# Substitutions in a Minibinder Against a DUF493 Domain-Containing Protein

The target is a DUF493 domain-containing protein, or possibly one domain of it, and the binder is a 92-residue minibinder.

Target sequence: MDLQQQNDKIIFPISFKLKIISIIYDTDKSAFDRFDNILDSRGINHSNWDSKPSSGGKYSSYRVDITVNDNETFQQLYADLGKVEGVKCVI

Starting binder: GSLFVFVIENMSPKDFLELVKFIKEELIEPYRFSKPESKFERIIIIHILRQLIKIVEEFPKEVKDSLSEEEKKEVKEIKKEIEKLLKKVMKN

Modelled complex:
Amino acid sequence: MDLQQQNDKIIFPISFKLKIISIIYDTDKSAFDRFDNILDSRGINHSNWDSKPSSGGKYSSYRVDITVNDNETFQQLYADLGKVEGVKCVI
Amino acid sequence: GSLFVFVIENMSPKDFLELVKFIKEELIEPYRFSKPESKFERIIIIHILRQLIKIVEEFPKEVKDSLSEEEKKEVKEIKKEIEKLLKKVMKN
């Protein structure tokens, strides 16, 4: 969704909890490091990684607090995350 | 572009059910006793809920037909929960 197409424009920067739902990677640290590389490459301030597995143990929610400075970065982040092997959903 | 990325390829019926159930839990839990805190949050959750409904409705028929009657019932209940939250969040 393009945030600039909304009737009431969104004012950047925005801060929220990003949730990356994916397969379970080898360790939480390896998953966090993988996603940190993407966040850092886009200059996105972030903190407070944590994770939660699905009840069946097939998936994990990797979560982090982020601050995104503009709509283009916001759109590009979600596109980048969707290309990572094993990622199923980004919310 | 889309804020919601959803990748479903070569997925068994059981894997699909677990994934959709997990996404629903991650979406619904923050709003069981509260509403979106910001306009941004509200816009995002509405978009994601609509996309998830489409995914549940449009998942390949052959995978859905492979679900047991109990599993099909679970998918229907998951869709109802998603629709209920969508109605709640769209209400001003």

The target's site spans several strands, where nonpolar I21, C89 and I91 lie near basic K19, K52 and R63, and extends onto neighbouring loops and helices. All structures and binding effects described here are computed, not measured.

## Round 1. I23->V/F33->E/F40->H

The predicted verdict on I23->V/F33->E/F40->H is improved binding. In the binder's second helix, H40 keeps target I10 and I14 but gives up the phenylalanine's contacts with target L3, F16 and F74. In the first helix, V23 still meets target I21 and C89, and position 33 remains without a steady partner. The contacts do not explain the gain. This variant becomes the running best.

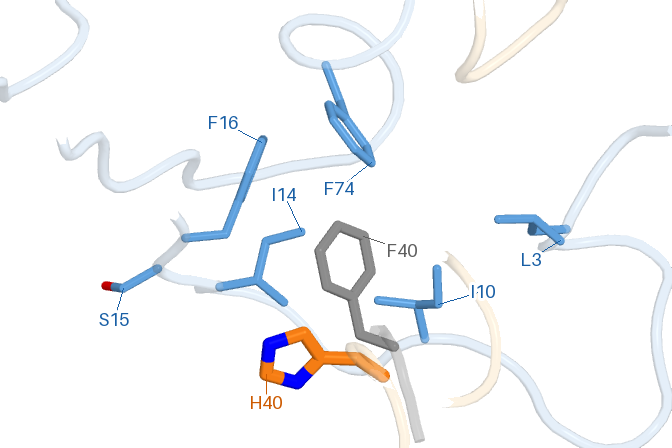
F40->H near target I10, I14 and F74, with the old side chain gray, the new one orange and target residues blue. Each close-up shows one of several predicted models, with close polar atoms joined by dashes; the text goes by what most predictions agree on, which may be fewer bonds.

## Round 2. F4->Y/V7->A/F22->L

The F4->Y/V7->A/F22->L variant is predicted to lose affinity. Binder Y4 exchanges target C89 and I91 for Y78, strand residue A7 loses its backbone hydrogen bond to target K88, and binder L22 no longer reaches target P53. New backbone bonds form nearby but apparently do not compensate.

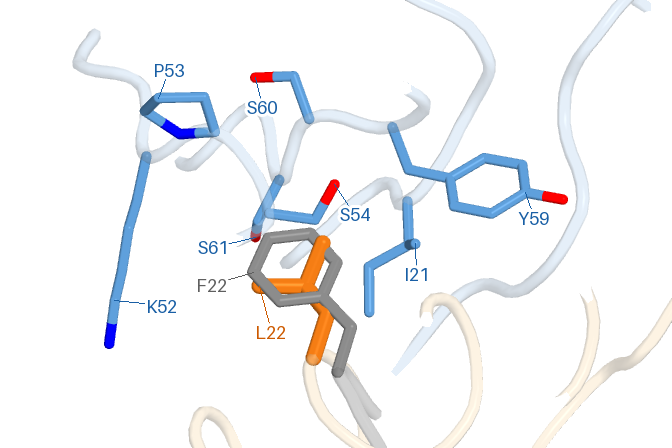
F22->L beside target I21, P53 and Y59.

## Round 3. E18->N/P30->S

With E18->N/P30->S in place, the binder is predicted to outbind the running best. Binder N18 gives up the glutamate's hydrogen bonds to the target's S54–K58 loop. However, binder S30 hydrogen-bonds to target K19, which proline only grazed, and binder E29 gains a salt bridge to that lysine. Removing proline may also relax the first helix. Both substitutions are carried forward.

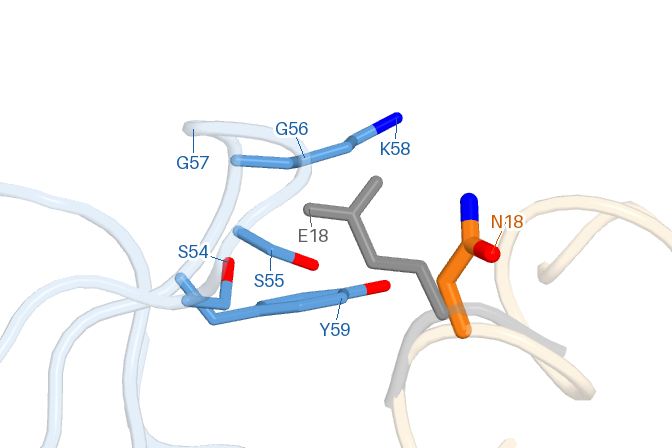
E18->N beside the target loop from S54 to Y59.

## Round 4. F6->V/S30->G/Q51->V

For F6->V/S30->G/Q51->V, the computed verdict is reduced binding. On the binder's strand, V6 loses the ring's contact with target C89, while binder G30 lacks the hydroxyl to bond with target K19. Either loss could matter. Binder position 51 has no steady partner before or after.

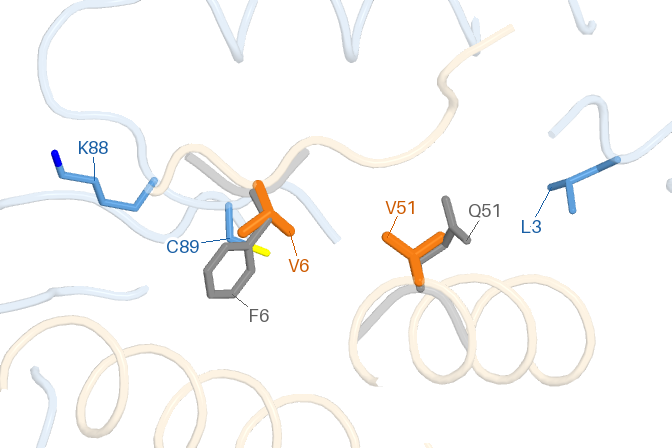
F6->V and Q51->V with target L3, K88 and C89.

## Round 5. S2->I/H40->L

The S2->I/H40->L variant loses modelled affinity. Binder loop residue 2 trades a backbone hydrogen bond with target Q75 for contact with A79. Binder L40 touches target L3 and I14 but loses I10 and the hydrogen bond to the S15 backbone, which a leucine side chain cannot make.

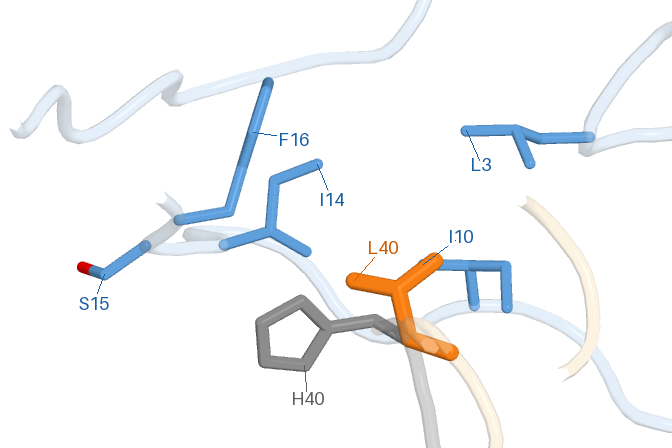
H40->L among target L3, I10, I14 and S15.

## Round 6. S2->I/F6->L/H40->L

Carrying S2->I/F6->L/H40->L, the binder is expected to underperform the running best. Binder L40 now lies against target L3, I14, F16 and F74, yet the hydrogen bonds to target S15 and Q75 are again absent, and binder L6 loses target C89. Broader nonpolar contact seems insufficient to repay these losses.

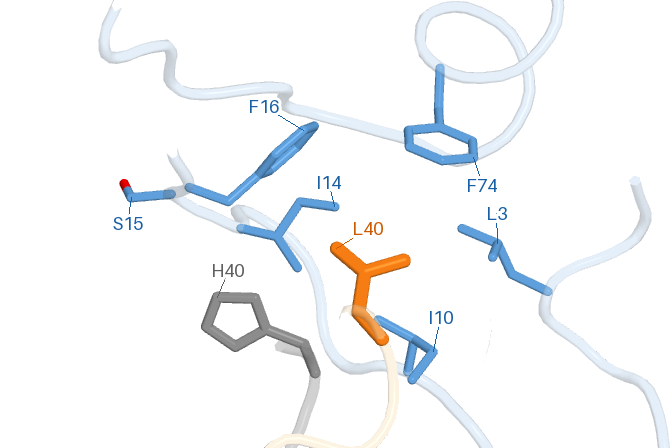
H40->L with target I14, S15, F16 and F74.

## Round 7. F22->N/E29->F

The prediction for F22->N/E29->F is sharply reduced binding. Binder F22 nestles among target I21, P53, S54, Y59, S60 and S61, whereas the small, polar asparagine only hydrogen-bonds to S54. Binder F29 rests against target K52 and R63, forfeiting the salt bridges to K19 and R63. Burial and charge pairing probably both suffer.

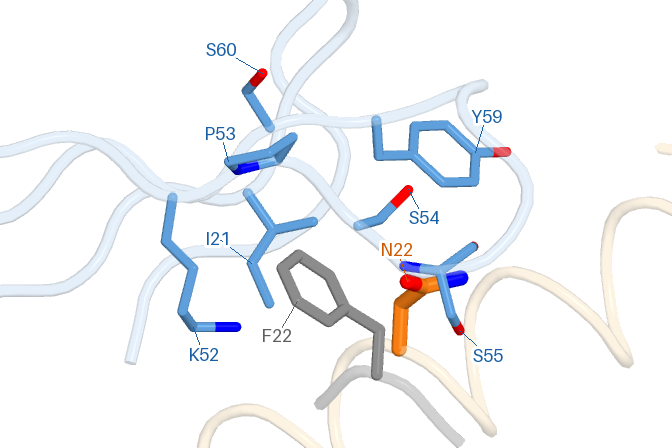
F22->N near target I21, S54 and Y59.

## Round 8. S2->I/N18->E

The S2->I/N18->E variant roughly keeps its predicted affinity and is not adopted. Binder E18 recovers its hydrogen bonds to target S54 and the G56–K58 backbone, while binder I2 loses target Q75. The effects may cancel, or both may be small.

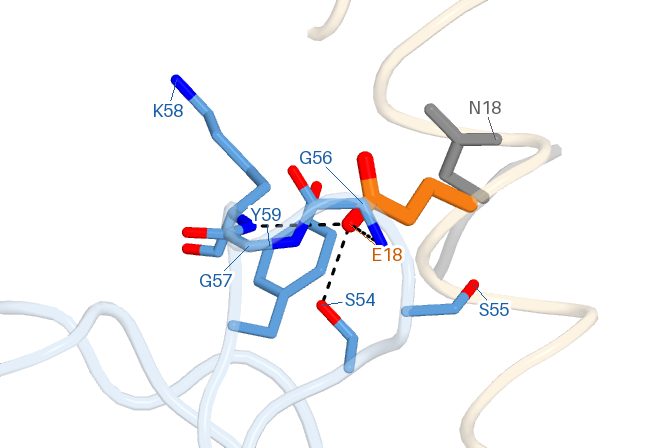
N18->E beside target S54, G56, G57 and K58.

## Round 9. L3->N/N18->E

With L3->N/N18->E, the modelled binder appears to match the running best, which stands. Binder N3 keeps target Q75 but loses F74, and binder E18 again engages the target loop. Those bonds once more bring no net gain, perhaps because they only replace bonds to water.

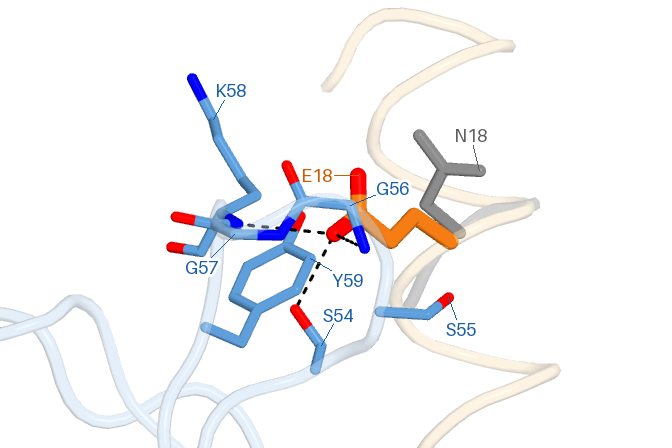
N18->E with target S54, K58 and Y59.

## Round 10. F22->M/L27->Y

The computed verdict on F22->M/L27->Y is much weaker binding. Flexible binder M22 retains target I21, S54 and S61 but loses P53, Y59 and S60. The larger binder Y27 reaches target K19 as well as I91. The binder also shifts on the target, suggesting that its first helix fits less well.

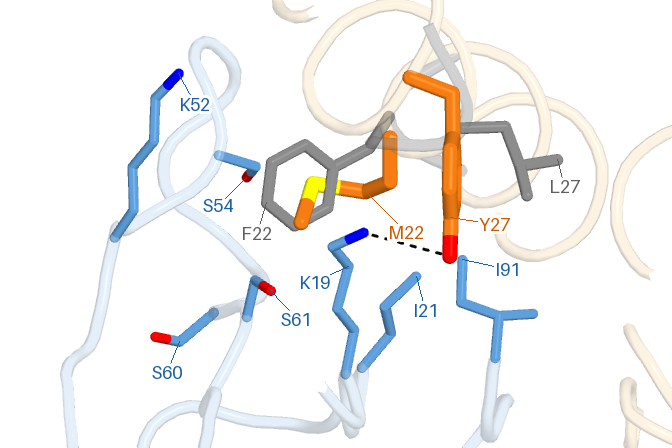
F22->M and L27->Y with target K19, I21 and I91.

## Round 11. G1->S/F22->L/E26->D

The G1->S/F22->L/E26->D variant suffers a large loss of predicted affinity. Binder L22 touches only target S54. Binder D26, a methylene shorter than glutamate, keeps salt bridges to target K19 and R63 but loses K52 and the contact with I21. A new hydrogen bond from binder S1 to target Q75 evidently cannot compensate.

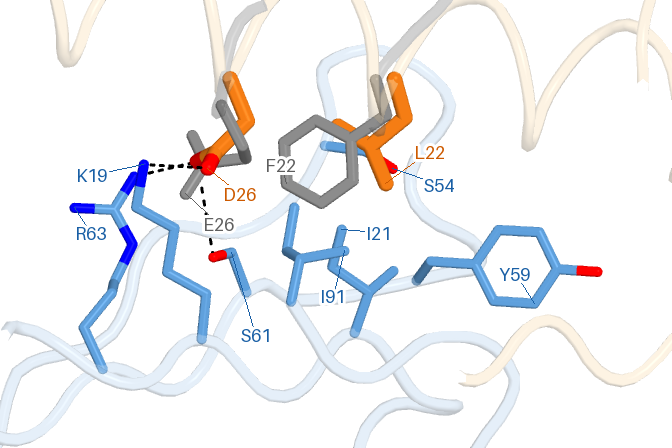
E26->D and F22->L with target K19, I21, S54 and R63.

## Round 12. L19->I/F22->L

With L19->I/F22->L in place, the binder is predicted to trail the running best. Binder I19 preserves contact with target Y59 and K88, but binder L22 holds only target I21 and S54, and the binding position moves. The missing ring is a plausible cause, although a β-branched isoleucine in the helix could contribute.

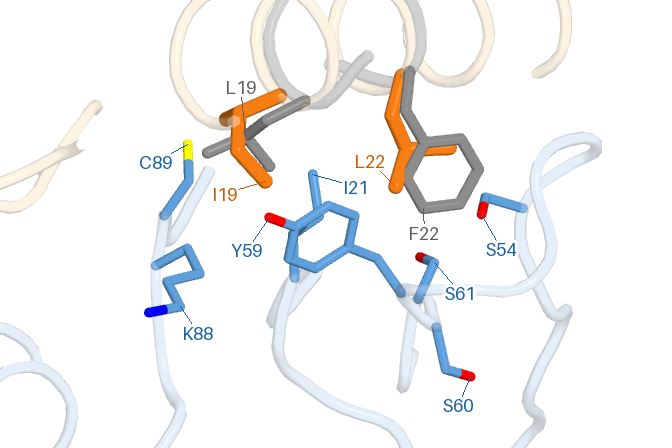
F22->L and L19->I near target I21, Y59 and K88.

## Round 13. F22->H/Q51->V

The modelled result of F22->H/Q51->V is reduced binding. Binder H22 touches target I21 and S54 and hydrogen-bonds to S61, but loses P53, Y59 and S60. Binder V51 merely brushes target L3. A smaller, more polar ring seems a poor replacement for phenylalanine.

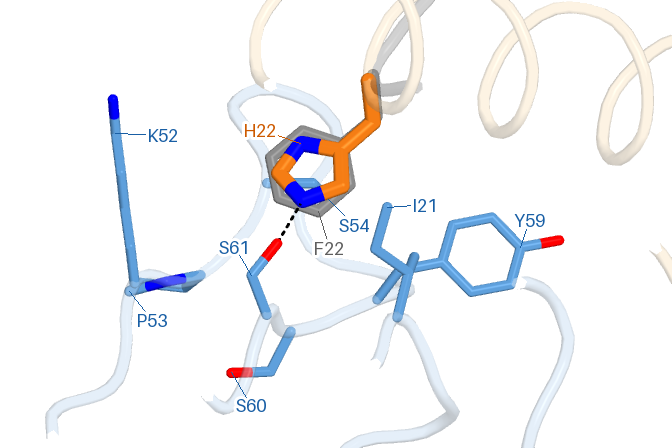
F22->H among target I21, S54, Y59 and S61.

## Round 14. F22->Y/E26->D

The F22->Y/E26->D variant loses heavily in computed affinity. Binder Y22 hydrogen-bonds to the target backbone at K52 and S61 but loses P53 and S60. Binder D26 loses target I21, K52 and S61. The shortened acid may be responsible in part, so the cost of tyrosine alone is unknown.

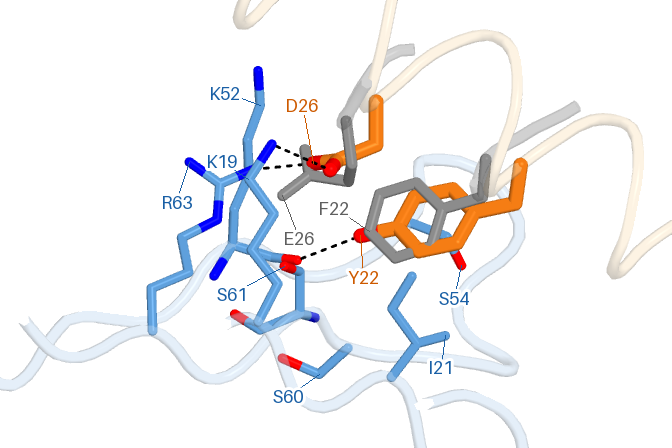
F22->Y and E26->D with target K19, K52, S61 and R63.

## Round 15. S2->T/F4->Y/R50->K

Bearing S2->T/F4->Y/R50->K, the binder is expected to bind about as well as the running best, which is retained. Binder T2 loses the bond to target Q75, binder Y4 leaves target I91, and binder K50 drops a glancing contact with target Q6. Gains elsewhere, including a salt bridge from binder E33 to target K17, may offset this.

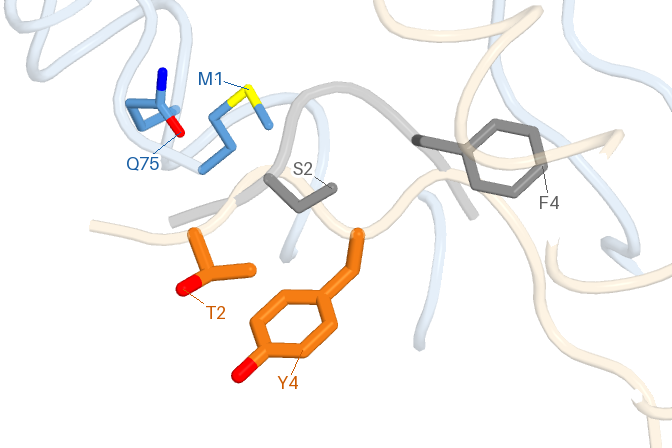
F4->Y and S2->T near target M1 and Q75, with the old binder laid onto the new pose.

## Round 16. V7->H/F22->Y/E26->Y

The predicted verdict on V7->H/F22->Y/E26->Y is greatly reduced binding. Binder H7 keeps its backbone bond to target K88 and adds a bond to G82, while binder Y22 loses target P53, S60 and S61. Binder Y26 still bonds to target S61 but, being neutral, forfeits the salt bridges to K19, K52 and R63, probably a substantial cost.

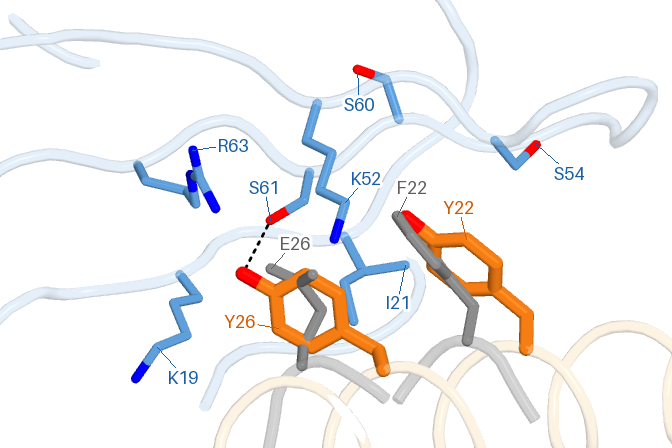
E26->Y and F22->Y with target K19, I21, K52 and R63.

## Round 17. D15->L/V23->W

The D15->L/V23->W variant shows a steep fall in predicted affinity. Binder L15 loses the salt bridge to target K58 and the hydrogen bond with Y59. Where binder V23 touches target I21, C89 and I91, tryptophan meets only C89. The binder is displaced, suggesting that the indole may be too bulky.

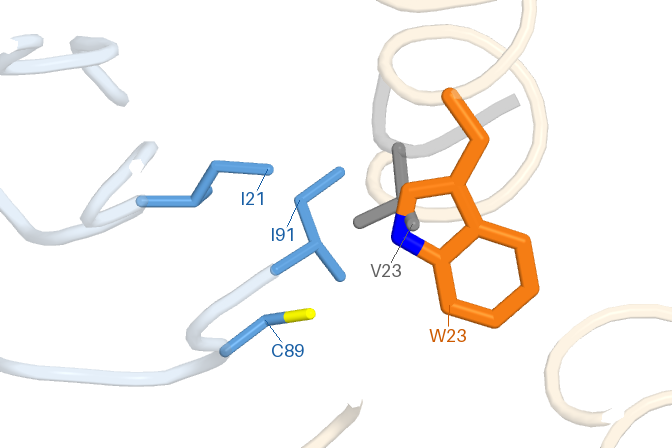
V23->W against target I21, C89 and I91.

## What the target wants from a binder

The best design overall comes from round 3. It carries I23->V/F33->E/F40->H and E18->N/P30->S, is predicted to outbind the start, and has a confidently modelled interface.

Final binder: GSLFVFVIENMSPKDFLNLVKFVKEELIESYRESKPESKHERIIIIHILRQLIKIVEEFPKEVKDSLSEEEKKEVKEIKKEIEKLLKKVMKN

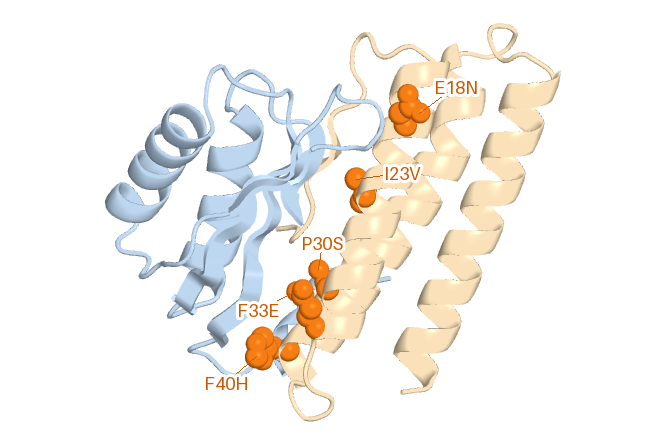
The final complex, with the target pale blue, the binder pale orange and side chains that differ from the start as orange spheres.

Because substitutions always come in groups, preferences at single positions are inferences. The predictions favor a first helix with F22 seated between target I21, P53 and Y59, and a long acidic E26 reaching target K19, K52 and R63. Around these, they favor modest aliphatic side chains at binder positions 23 and 27, acids at 15 and 29, and a small hydrogen-bonding residue at 30.

They also favor a binder strand paired with target K88 and V90, with binder F6 against target C89, and a polar binder H40 bonding to the target S15 backbone. Binder positions 2 to 4, 18 and 50 appear more tolerant. The changes to avoid, on these predictions, are replacing binder F22, shortening or neutralizing E26, removing the flanking acids, and crowding positions 23 or 27 with large rings.